Reading an Arginine-Rimmed Greasy Patch: Problems in Minibinder Design

Consider the chemical problem first. The target offers a patch where greasy side chains, among them a tryptophan and several leucines, lie close to a cluster of arginines. Its backbone also exposes groups that want hydrogen bonds. A binder must therefore cover grease, live beside positive charge and satisfy polar backbone, all on one small face. How would you divide that work among your side chains?

The target is an NlpC/P60 domain-containing protein from Herbaspirillum, and the binder is a minibinder of 64 residues. Everything said below about structure or binding is a model's prediction; none of it has been measured at the bench.

Target sequence: MSRLRELNRYVGRRYDPASFDCADLAVLLQRDLFGKKIVMPTHRARRLAPAAAIERYRAELGRPIERHEIQDGDVVLICSDFIHIGTLFHVNGAWCVLHNSRSLGGVWLHRLSDLPALNLFIEGYYRWN
Starting binder sequence: KRYHVQVLRDDGIVPVRSESSGGILRITLFPTFDPDRTEYEYFVTAIEVESGEVYKTEFTVRVN

Predicted structure:
């Protein structure tokens, strides 16, 4: 089974600010593909107190890592209009992010090298605890 | 109607251009080919922007 066939199962799922945002995809992928249970601030907490949610969000991402240390399942933090995270996958010689984008309305797979053309800029990388 | 389109292949993301007219969504693919490979599996996803409706299909292409 190719990695891309597996990831394709998630592509196109709709973004929903109340029930399925970028953090929900990250939790889902860790459970489905890596057998890992991670905990994120609730949707309500993320909306009611954005500044506090941002701080808690970083603390919940795990440890910061360098670009050369990334592995499948690691987190990329993306600077955009909102706090945005995605899950990293190495696909046939290229690092990609699978992420649930508010601006694009759903789940997409992008090469990291294509992100600047989408006005998405990498802020850092993290590994779940 | 506007669509967001992504086409994946087992070797990565396939560049595309799409047009919608008269109830037809036309997707043009711009793949590269490996001379040692004769068969490719494609996965297509299209999301209608306004409605959020999702259309998915897959197909295989044989290249000589």
């Amino acid at each position: 089974m190719s990695r891309l066939r597996e990831l394709n199962r998630y592509v196109g799922r709709r973004y929903d600010p109340a029930s399925f945002d970028c953090a929900d995809l990250a939790v889902l992928l860790q459970r489905d593909l890596f057998g890992k249970k991670i905990v994120m601030p609730t949707h309500r907490a993320r909306r009611l107190a954005p500044a506090a949610a941002i701080e808690r969000y970083r603390a919940e991402l795990g440890r910061p890592i360098e670009r050369h240390e990334i592995q499948d399942g690691d987190v990329v933090l993306i600077c955009s209009d909102f706090i945005h995270i995605g899950t990293l996958f190495h696909v046939n010689g290229a690092w990609c992010v699978l992420h649930n984008s508010r601006s694009l309305g759903g789940v997409w797979l992008h090469r990291l090298s294509d992100l600047p053309a989408l006005n998405l800029f990498i802020e850092g990388y993290y590994r779940w605890n | 109607k506007r669509y967001h389109v992504q086409v994946l292949r087992d070797d990565g993301i396939v560049p595309v251009r799409s047009e919608s007219s008269g109830g037809i969504l036309r997707i043009t693919l711009f793949p590269t080919f490996d001379p040692d490979r004769t068969e490719y599996e494609y996965f297509v996803t299209a999301i209608e922007v306004e409605s959020g409706e999702v259309y998915k299909t897959e197909f295989t292409v044989r290249v000589n």

Look at how the starting binder, our first baseline, is modelled. On its first strand, H4 packs against target L104 and W108, Q6 covers W108 and L109 while its side chain hydrogen-bonds to the backbone of L109, and L8 rests on N8 and L109. Binder I13, in a loop, touches L109 and H110. On strand 4, E41 forms a salt bridge with target R5, F43 lies over R5 and N8, T45 meets V11, and I47 meets G12 and W108. On strand 5, the K56 side chain hydrogen-bonds to the backbone of N8 and V11, and E58 forms a second salt bridge with R5.

1. Problem. Before I put G12A/K56R on the order sheet, tell me: does it hurt binding to the target? Binder residue 12 is in a loop, and 56 is on strand 5.
Solution. Yes, predicted binding suffers badly, and the baseline stays. G12 only brushed target L4 and V91, whereas K56 hydrogen-bonded to the backbone of N8 and V11. The mutant has no reliably predicted placement, so its new contacts cannot be read. Arginine keeps lysine's positive charge but is bulkier, which may matter here; the pair leaves the blame unassigned.

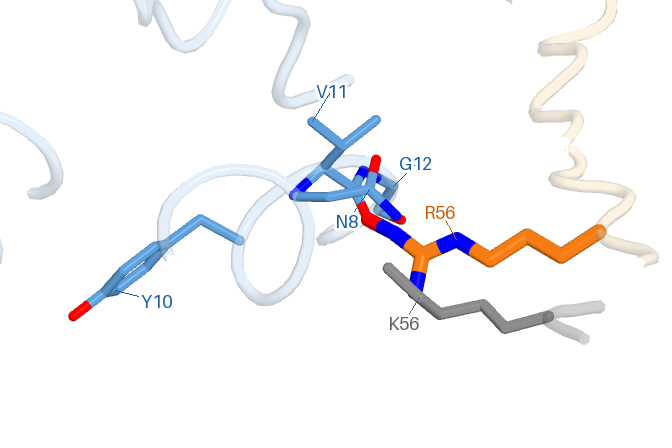
K56R on the binder, with the old side chain in gray, the new one in orange and target residues N8, Y10, V11 and G12 in blue. In every panel, a dashed line is a polar contact in that particular model; the description keeps to bonds found in a majority of the models.

2. Problem. Would you kindly tell me whether the L8E/I13V mutant is a gain or a loss for binding, in your view? Position 8 is on the binder's first strand, position 13 in a loop.
Solution. Seemingly a loss, and a large one by prediction; the baseline is unchanged. L8 packed on target N8 and L109, and I13 on L109 and H110. With the mutant's pose uncertain, neither replacement has contacts we can trust. A charged glutamate is probably a poor substitute for leucine beside greasy L109, though I13V came along and may contribute.

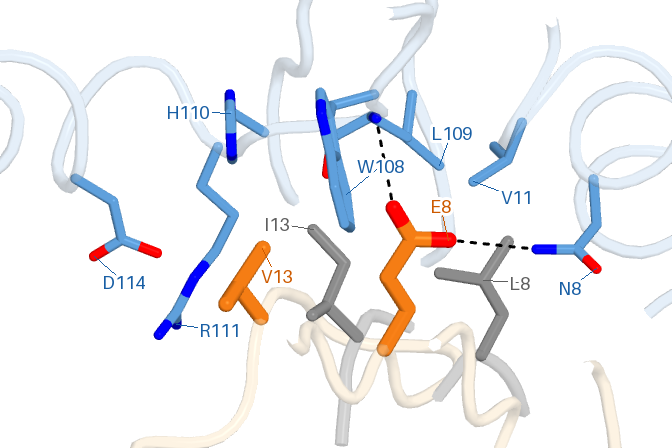
L8E and I13V on the binder, near target residues N8, V11, W108, L109, H110, R111 and D114.

3. Problem. Is the D11E/K56R mutant a poorer binder of the target than the baseline? The first mutation is in a loop, the second on strand 5.
Solution. Yes, a far poorer binder, as modelled, so the baseline holds. D11 had only marginal contact with target L4 and N92, while K56 made its side-chain hydrogen bonds to the backbone of N8 and V11. The model cannot settle where this mutant sits. D11E preserves the negative charge, so charge alone does not account for the drop, and the two mutations remain entangled.

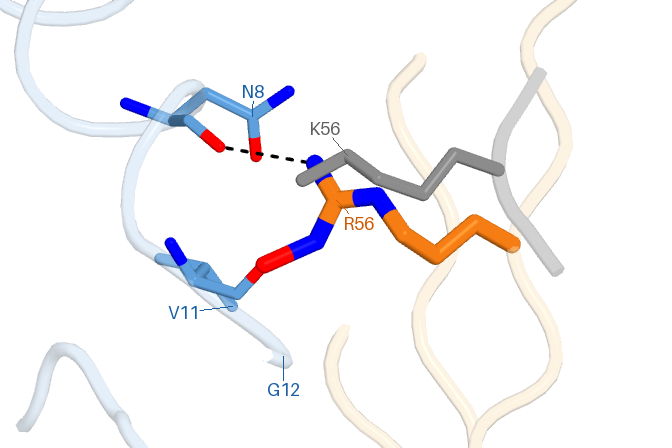
K56R on the binder, drawn with target residues N8, V11 and G12.

4. Problem. Would G52M be a step backward for this binder? This mutation is on strand 5.
Solution. No, more like standing still: predicted binding is about the same, and the baseline is kept. G52 merely grazed target R14. In the mutant, the backbone of M52 hydrogen-bonds to R14 and the residue packs on G105. Glycine has no side chain to grip, which may be why the added contact buys so little.

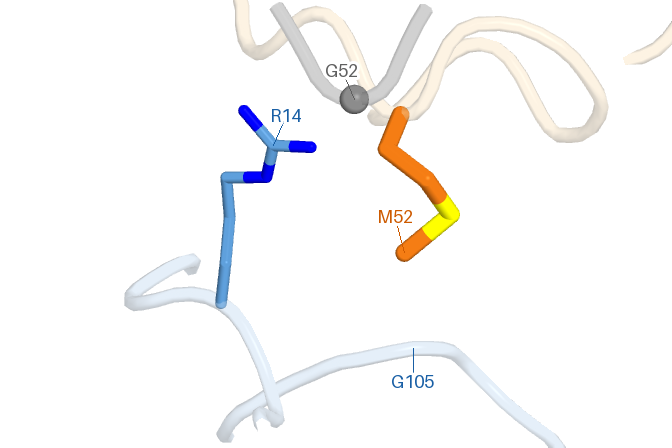
G52M on the binder, beside target residues R14 and G105.

5. Problem. Is the G12T/F43Y mutant predicted to bind the target more strongly? Position 12 is in a loop; 43 is on strand 4.
Solution. No, it appears to bind much more weakly, and the baseline stands. G12 was at the fringe, near target L4 and V91, but F43 packed on R5 and N8. The prediction gives no dependable pose for the mutant. Tyrosine keeps the aromatic ring and adds a polar hydroxyl, which may be unwelcome, yet G12T could equally be responsible.

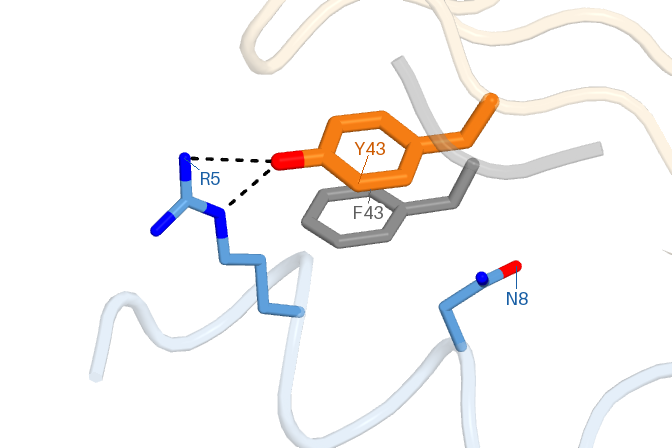
F43Y on the binder, over target residues R5 and N8.

6. Problem. Before I put L8I/D11F on the order sheet, tell me: does it hurt binding to the target? We are on strand 1 and in the loop that holds residue 11.
Solution. Yes, predicted binding is worse, and the baseline does not move. L8 had packed on target N8 and L109; D11 was only near L4 and N92. The docked arrangement is too uncertain to say what I8 or F11 touches. Isoleucine is as greasy as leucine, so polarity does not explain a loss at position 8, and the contacts cannot separate the two mutations.

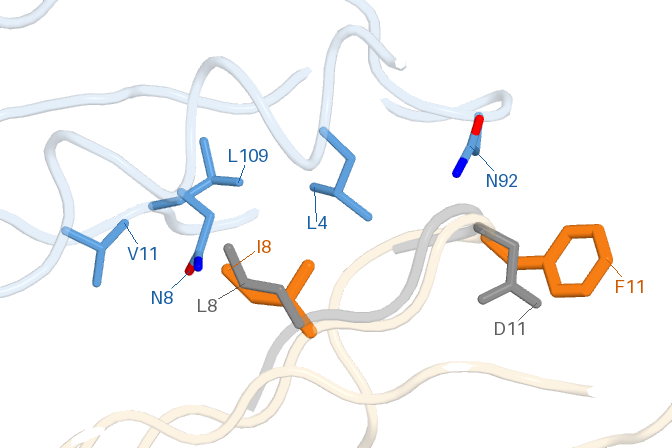
L8I and D11F on the binder, with target residues L4, N8, V11, N92 and L109.

7. Problem. Would you kindly tell me whether the L8N/E58Q mutant is a gain or a loss for binding, in your view? These positions lie on strands 1 and 5.
Solution. Seemingly a loss: the mutant is predicted to be worse, and the baseline remains. L8 packed on target N8 and L109, while E58 held a salt bridge with R5. No trustworthy interface emerges for the mutant. Asparagine is polar where leucine was greasy, and glutamine lacks glutamate's charge, so either change could plausibly cost something; this mutant cannot say which did.

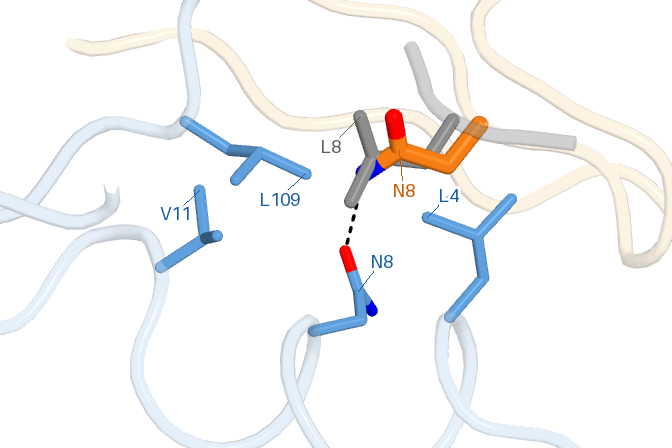
L8N on the binder, with target residues L4, N8, V11 and L109.

8. Problem. Is the V5A/E41K mutant a poorer binder of the target than the baseline? Position 5 is on strand 1, and 41 is on strand 4.
Solution. No, it is a better binder by prediction, and it becomes the new baseline. Does that surprise you? E41 had a salt bridge with target R5, and K41 now puts like charge near it. Position 5 stays at the margin of W108 before and after, while binder T45 gains packing on W108. The contacts do not really explain the gain, and the two mutations share the credit.

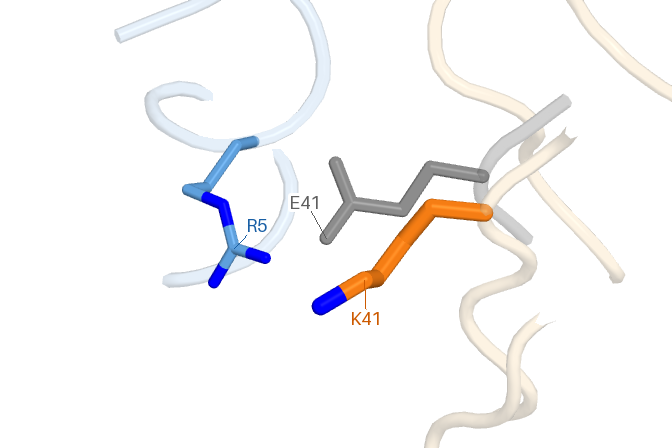
E41K on the binder, close to target residue R5.

9. Problem. Would I47L be a step backward for this binder? The residue is on strand 4, and the baseline now carries V5A/E41K.
Solution. No, a step forward in the prediction, and I47L joins the baseline. I47 packed on target G12 and W108; L47 packs on G105 and W108. T45 loses its contact with W108. Both side chains are greasy and similar in size, so the gain probably reflects leucine's different shape suiting the surface around W108.

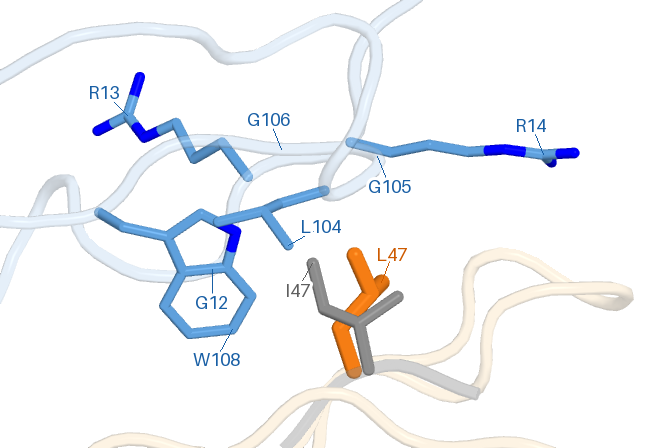
I47L on the binder, with target residues G12, R13, R14, L104, G105, G106 and W108.

10. Problem. Is the F43W mutant predicted to bind the target more strongly? The mutation is on strand 4.
Solution. No, it appears comparable, so the baseline is retained. W43 packs on target R5 and N8, just as F43 did. Elsewhere, T45 gains W108 and E58 loses its salt bridge with R5. One large aromatic replaces another, which likely explains why the computed result barely shifts.

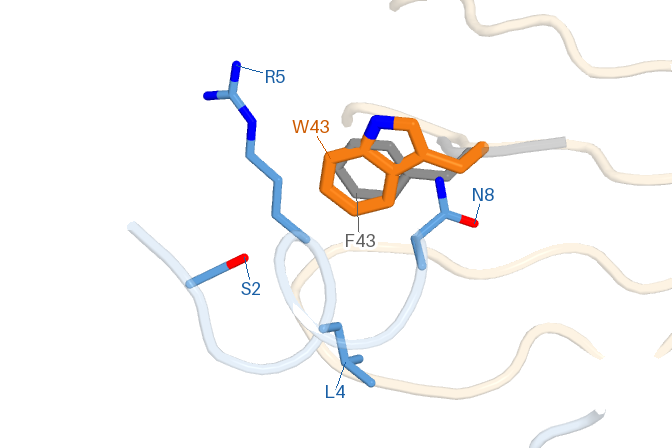
F43W on the binder, with target residues S2, L4, R5 and N8.

11. Problem. Before I put L47Y/V54I on the order sheet, tell me: does it hurt binding to the target? These residues are on strands 4 and 5.
Solution. Yes, predicted binding suffers greatly, and the baseline is untouched. Yet Y47 still packs on target G105 and W108, as L47 did, and I54 keeps V54's contact with G12 while adding R13. T45 gains W108, but the backbone of binder S51 loses its hydrogen bond to R14. The contact changes look too modest for so large a drop, and neither mutation can be singled out.

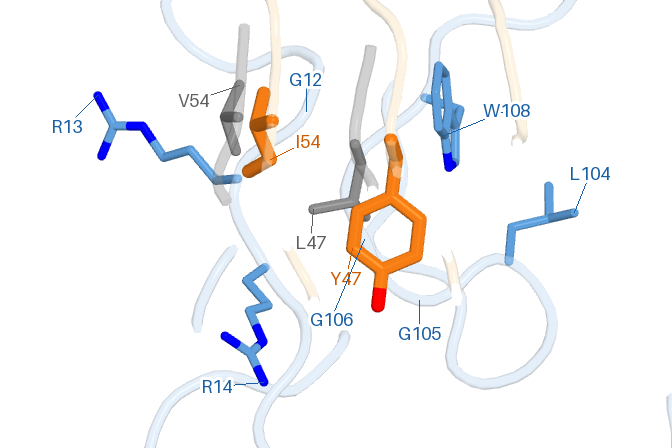
L47Y and V54I on the binder, with target residues G12, R13, R14, L104, G105, G106 and W108.

12. Problem. Would you kindly tell me whether the G12M/V54L mutant is a gain or a loss for binding, in your view? One mutation is in a loop, the other on strand 5.
Solution. Seemingly a loss, and a heavy one in the model's estimate; the baseline persists. G12 hovered near target L4 and V91, and V54 packed on the target's own G12. The mutant's position on the target is unresolved. Both new side chains are larger than the old ones, so crowding is possible, but nothing here shows where it would occur.

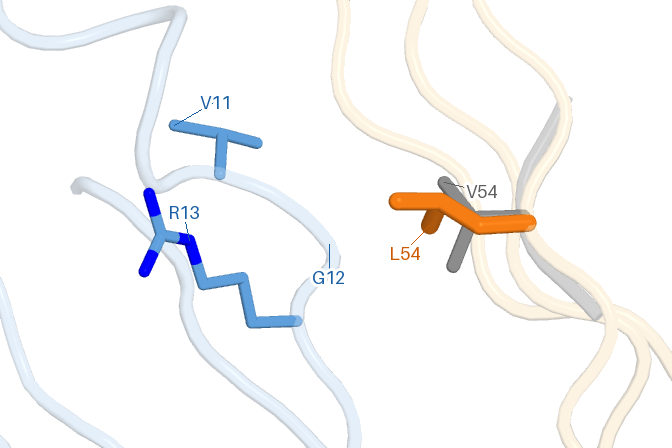
V54L on the binder, laid onto the earlier design's pose, with target residues V11, G12 and R13.

13. Problem. Is the F43E mutant a poorer binder of the target than the baseline? We return to strand 4, with a single mutation.
Solution. Yes, a far poorer binder, by prediction, and the baseline stays put. F43 packed on target R5 and N8. E43 forms a salt bridge with R5 and a hydrogen bond to N8, and T45 gains W108. But E58 loses its own salt bridge with R5, and L8 loses L109. The new polar contacts apparently do not repay the lost aromatic packing.

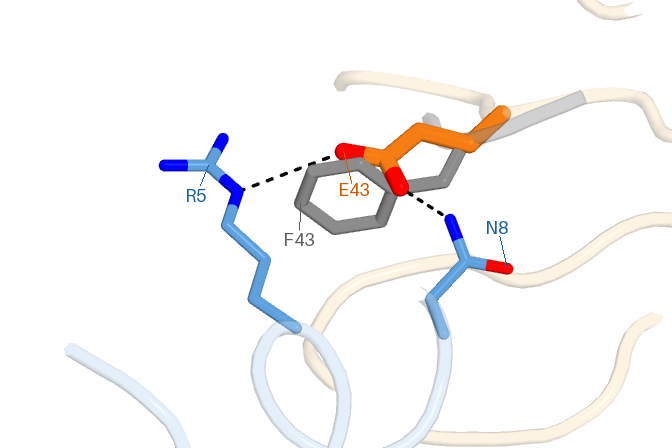
F43E on the binder, facing target residues R5 and N8.

14. Problem. Would K56V be a step backward for this binder? Here the strand 5 lysine changes alone.
Solution. Yes, predicted binding worsens sharply, and the baseline carries on. The K56 side chain hydrogen-bonded to the backbone of target N8 and V11. V56 gives no settled pose, so its contacts are unknown. Valine's side chain cannot form hydrogen bonds, and losing that ability is the likely reason.

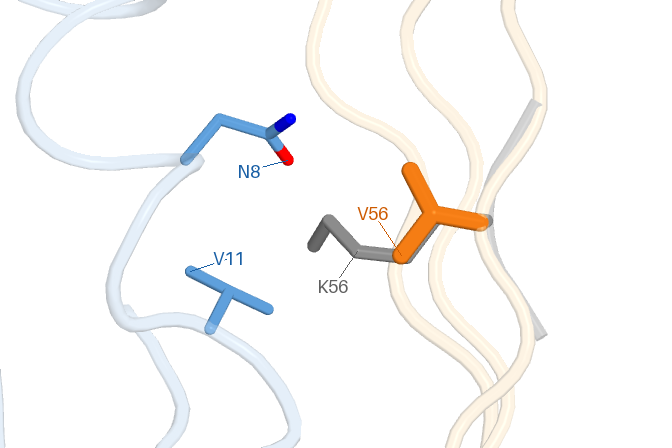
K56V on the binder, laid onto the earlier design's pose, with target residues N8 and V11.

15. Problem. Is the Q6D/K41E mutant predicted to bind the target more strongly? It joins a strand 1 mutation to a reversal of E41K on strand 4.
Solution. No, it appears to bind far more weakly, and the baseline survives. Q6 packed on target W108 and L109 and hydrogen-bonded to the backbone of L109; D6 keeps only W108. E41 regains the salt bridge with R5, L8 gains L4, and T45 gains W108. Aspartate is shorter than glutamine and charged, so it may serve this spot poorly, though K41E may also weigh in.

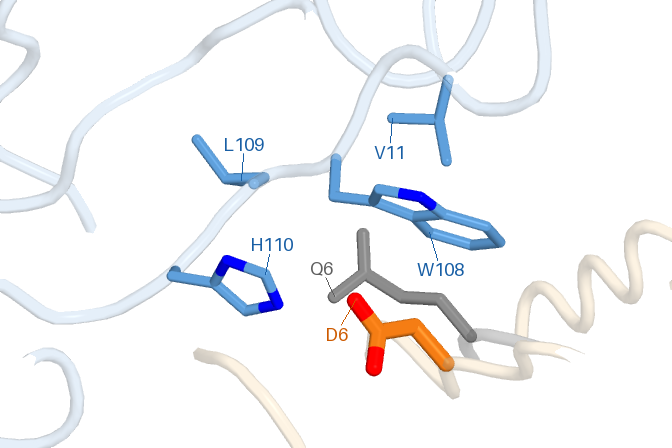
Q6D on the binder, with target residues V11, W108, L109 and H110.

16. Problem. Before I put Q6M on the order sheet, tell me: does it hurt binding to the target? Now position 6 changes by itself.
Solution. Yes, predicted binding drops steeply, and the baseline is kept. M6 still packs on target W108 and L109, as Q6 did. What disappears is the side-chain hydrogen bond to the backbone of L109. With the packing partners unchanged, that missing polar contact is the likely cause.

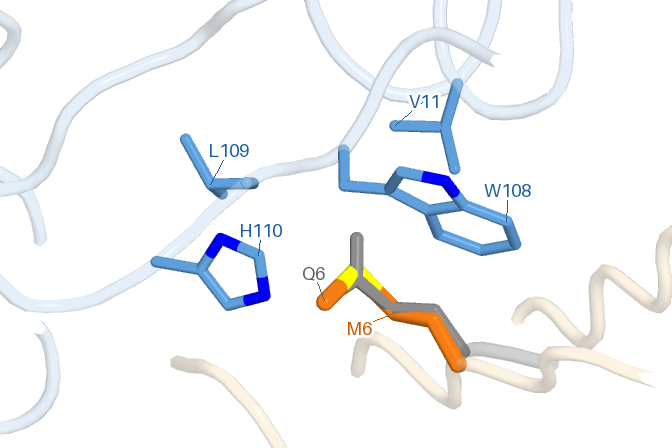
Q6M on the binder, with target residues V11, W108, L109 and H110.

17. Problem. Would you kindly tell me whether the H4R/V54T mutant is a gain or a loss for binding, in your view? The mutations are on strands 1 and 5.
Solution. Seemingly a gain: the mutant is predicted to be better and becomes the baseline. R4 keeps H4's packing on target L104 and W108 and adds a side-chain hydrogen bond to the backbone of L104. T54 keeps V54's packing on G12 and adds one to that residue's backbone. L47 trades G105 for R14. Gaining polar contacts without giving up packing probably helps, but the two mutations cannot be ranked.

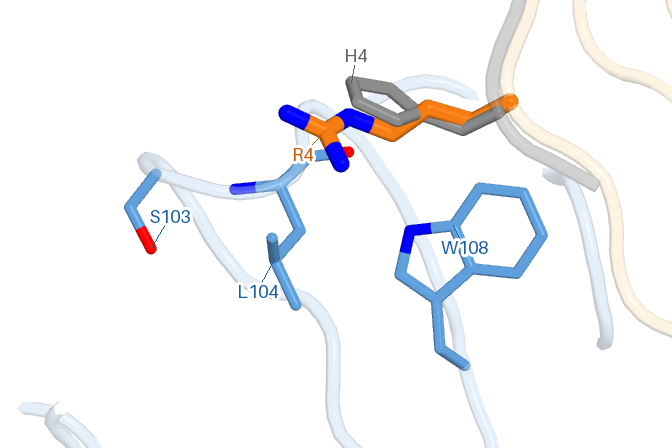
H4R on the binder, with target residues S103, L104 and W108.

That last mutant is the overall best. It carries H4R, V5A, E41K, I47L and V54T, and is predicted to bind far better than the starting design.

Final binder sequence: KRYRAQVLRDDGIVPVRSESSGGILRITLFPTFDPDRTEYKYFVTALEVESGETYKTEFTVRVN

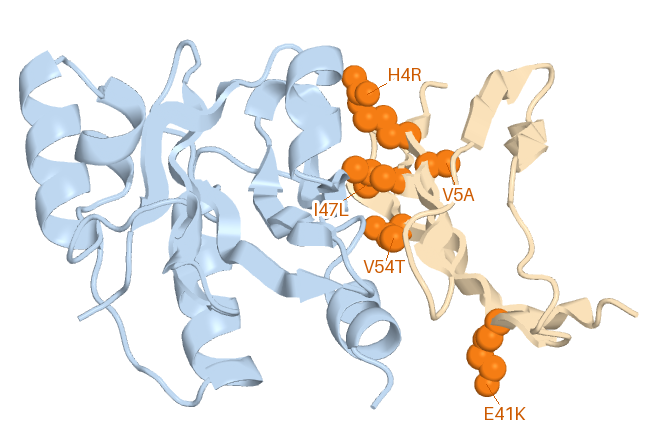
The whole final complex, with the target in pale blue, the binder in pale orange and the side chains that differ from the start as orange spheres.

So what does this target want from a binder? The predictions favor side chains that cover grease and also satisfy the target's backbone. Position 6 is the clearest case: keep glutamine, which packs on W108 and L109 and hydrogen-bonds to the backbone of L109. Methionine alone, which only packs, fares far worse. At position 56, keep lysine for the backbone of N8 and V11. Valine alone is strongly disfavored; arginine is doubtful, since it failed only in company.

Position 43 wants a large aromatic over R5 and N8. Phenylalanine and tryptophan look equivalent, glutamate is a poor choice even with its salt bridge, and tyrosine is unresolved. At 47, leucine is favored over isoleucine beside W108; tyrosine fell only alongside another mutation. Keep leucine at 8 near L109, remembering that every alternative there was tested in a pair.

Arginine at 4 and threonine at 54 are favored together, each adding a backbone hydrogen bond to existing packing. Lysine at 41 belongs to the best design despite its closeness to R5, but its separate effect is unknown. Be wary, then, of chasing every salt bridge with R5. Be cautious too about replacing glycine at 12: alanine, threonine and methionine all appeared in losing mutants, though never alone. And do not expect much from filling position 52, where methionine gained contacts but no predicted strength.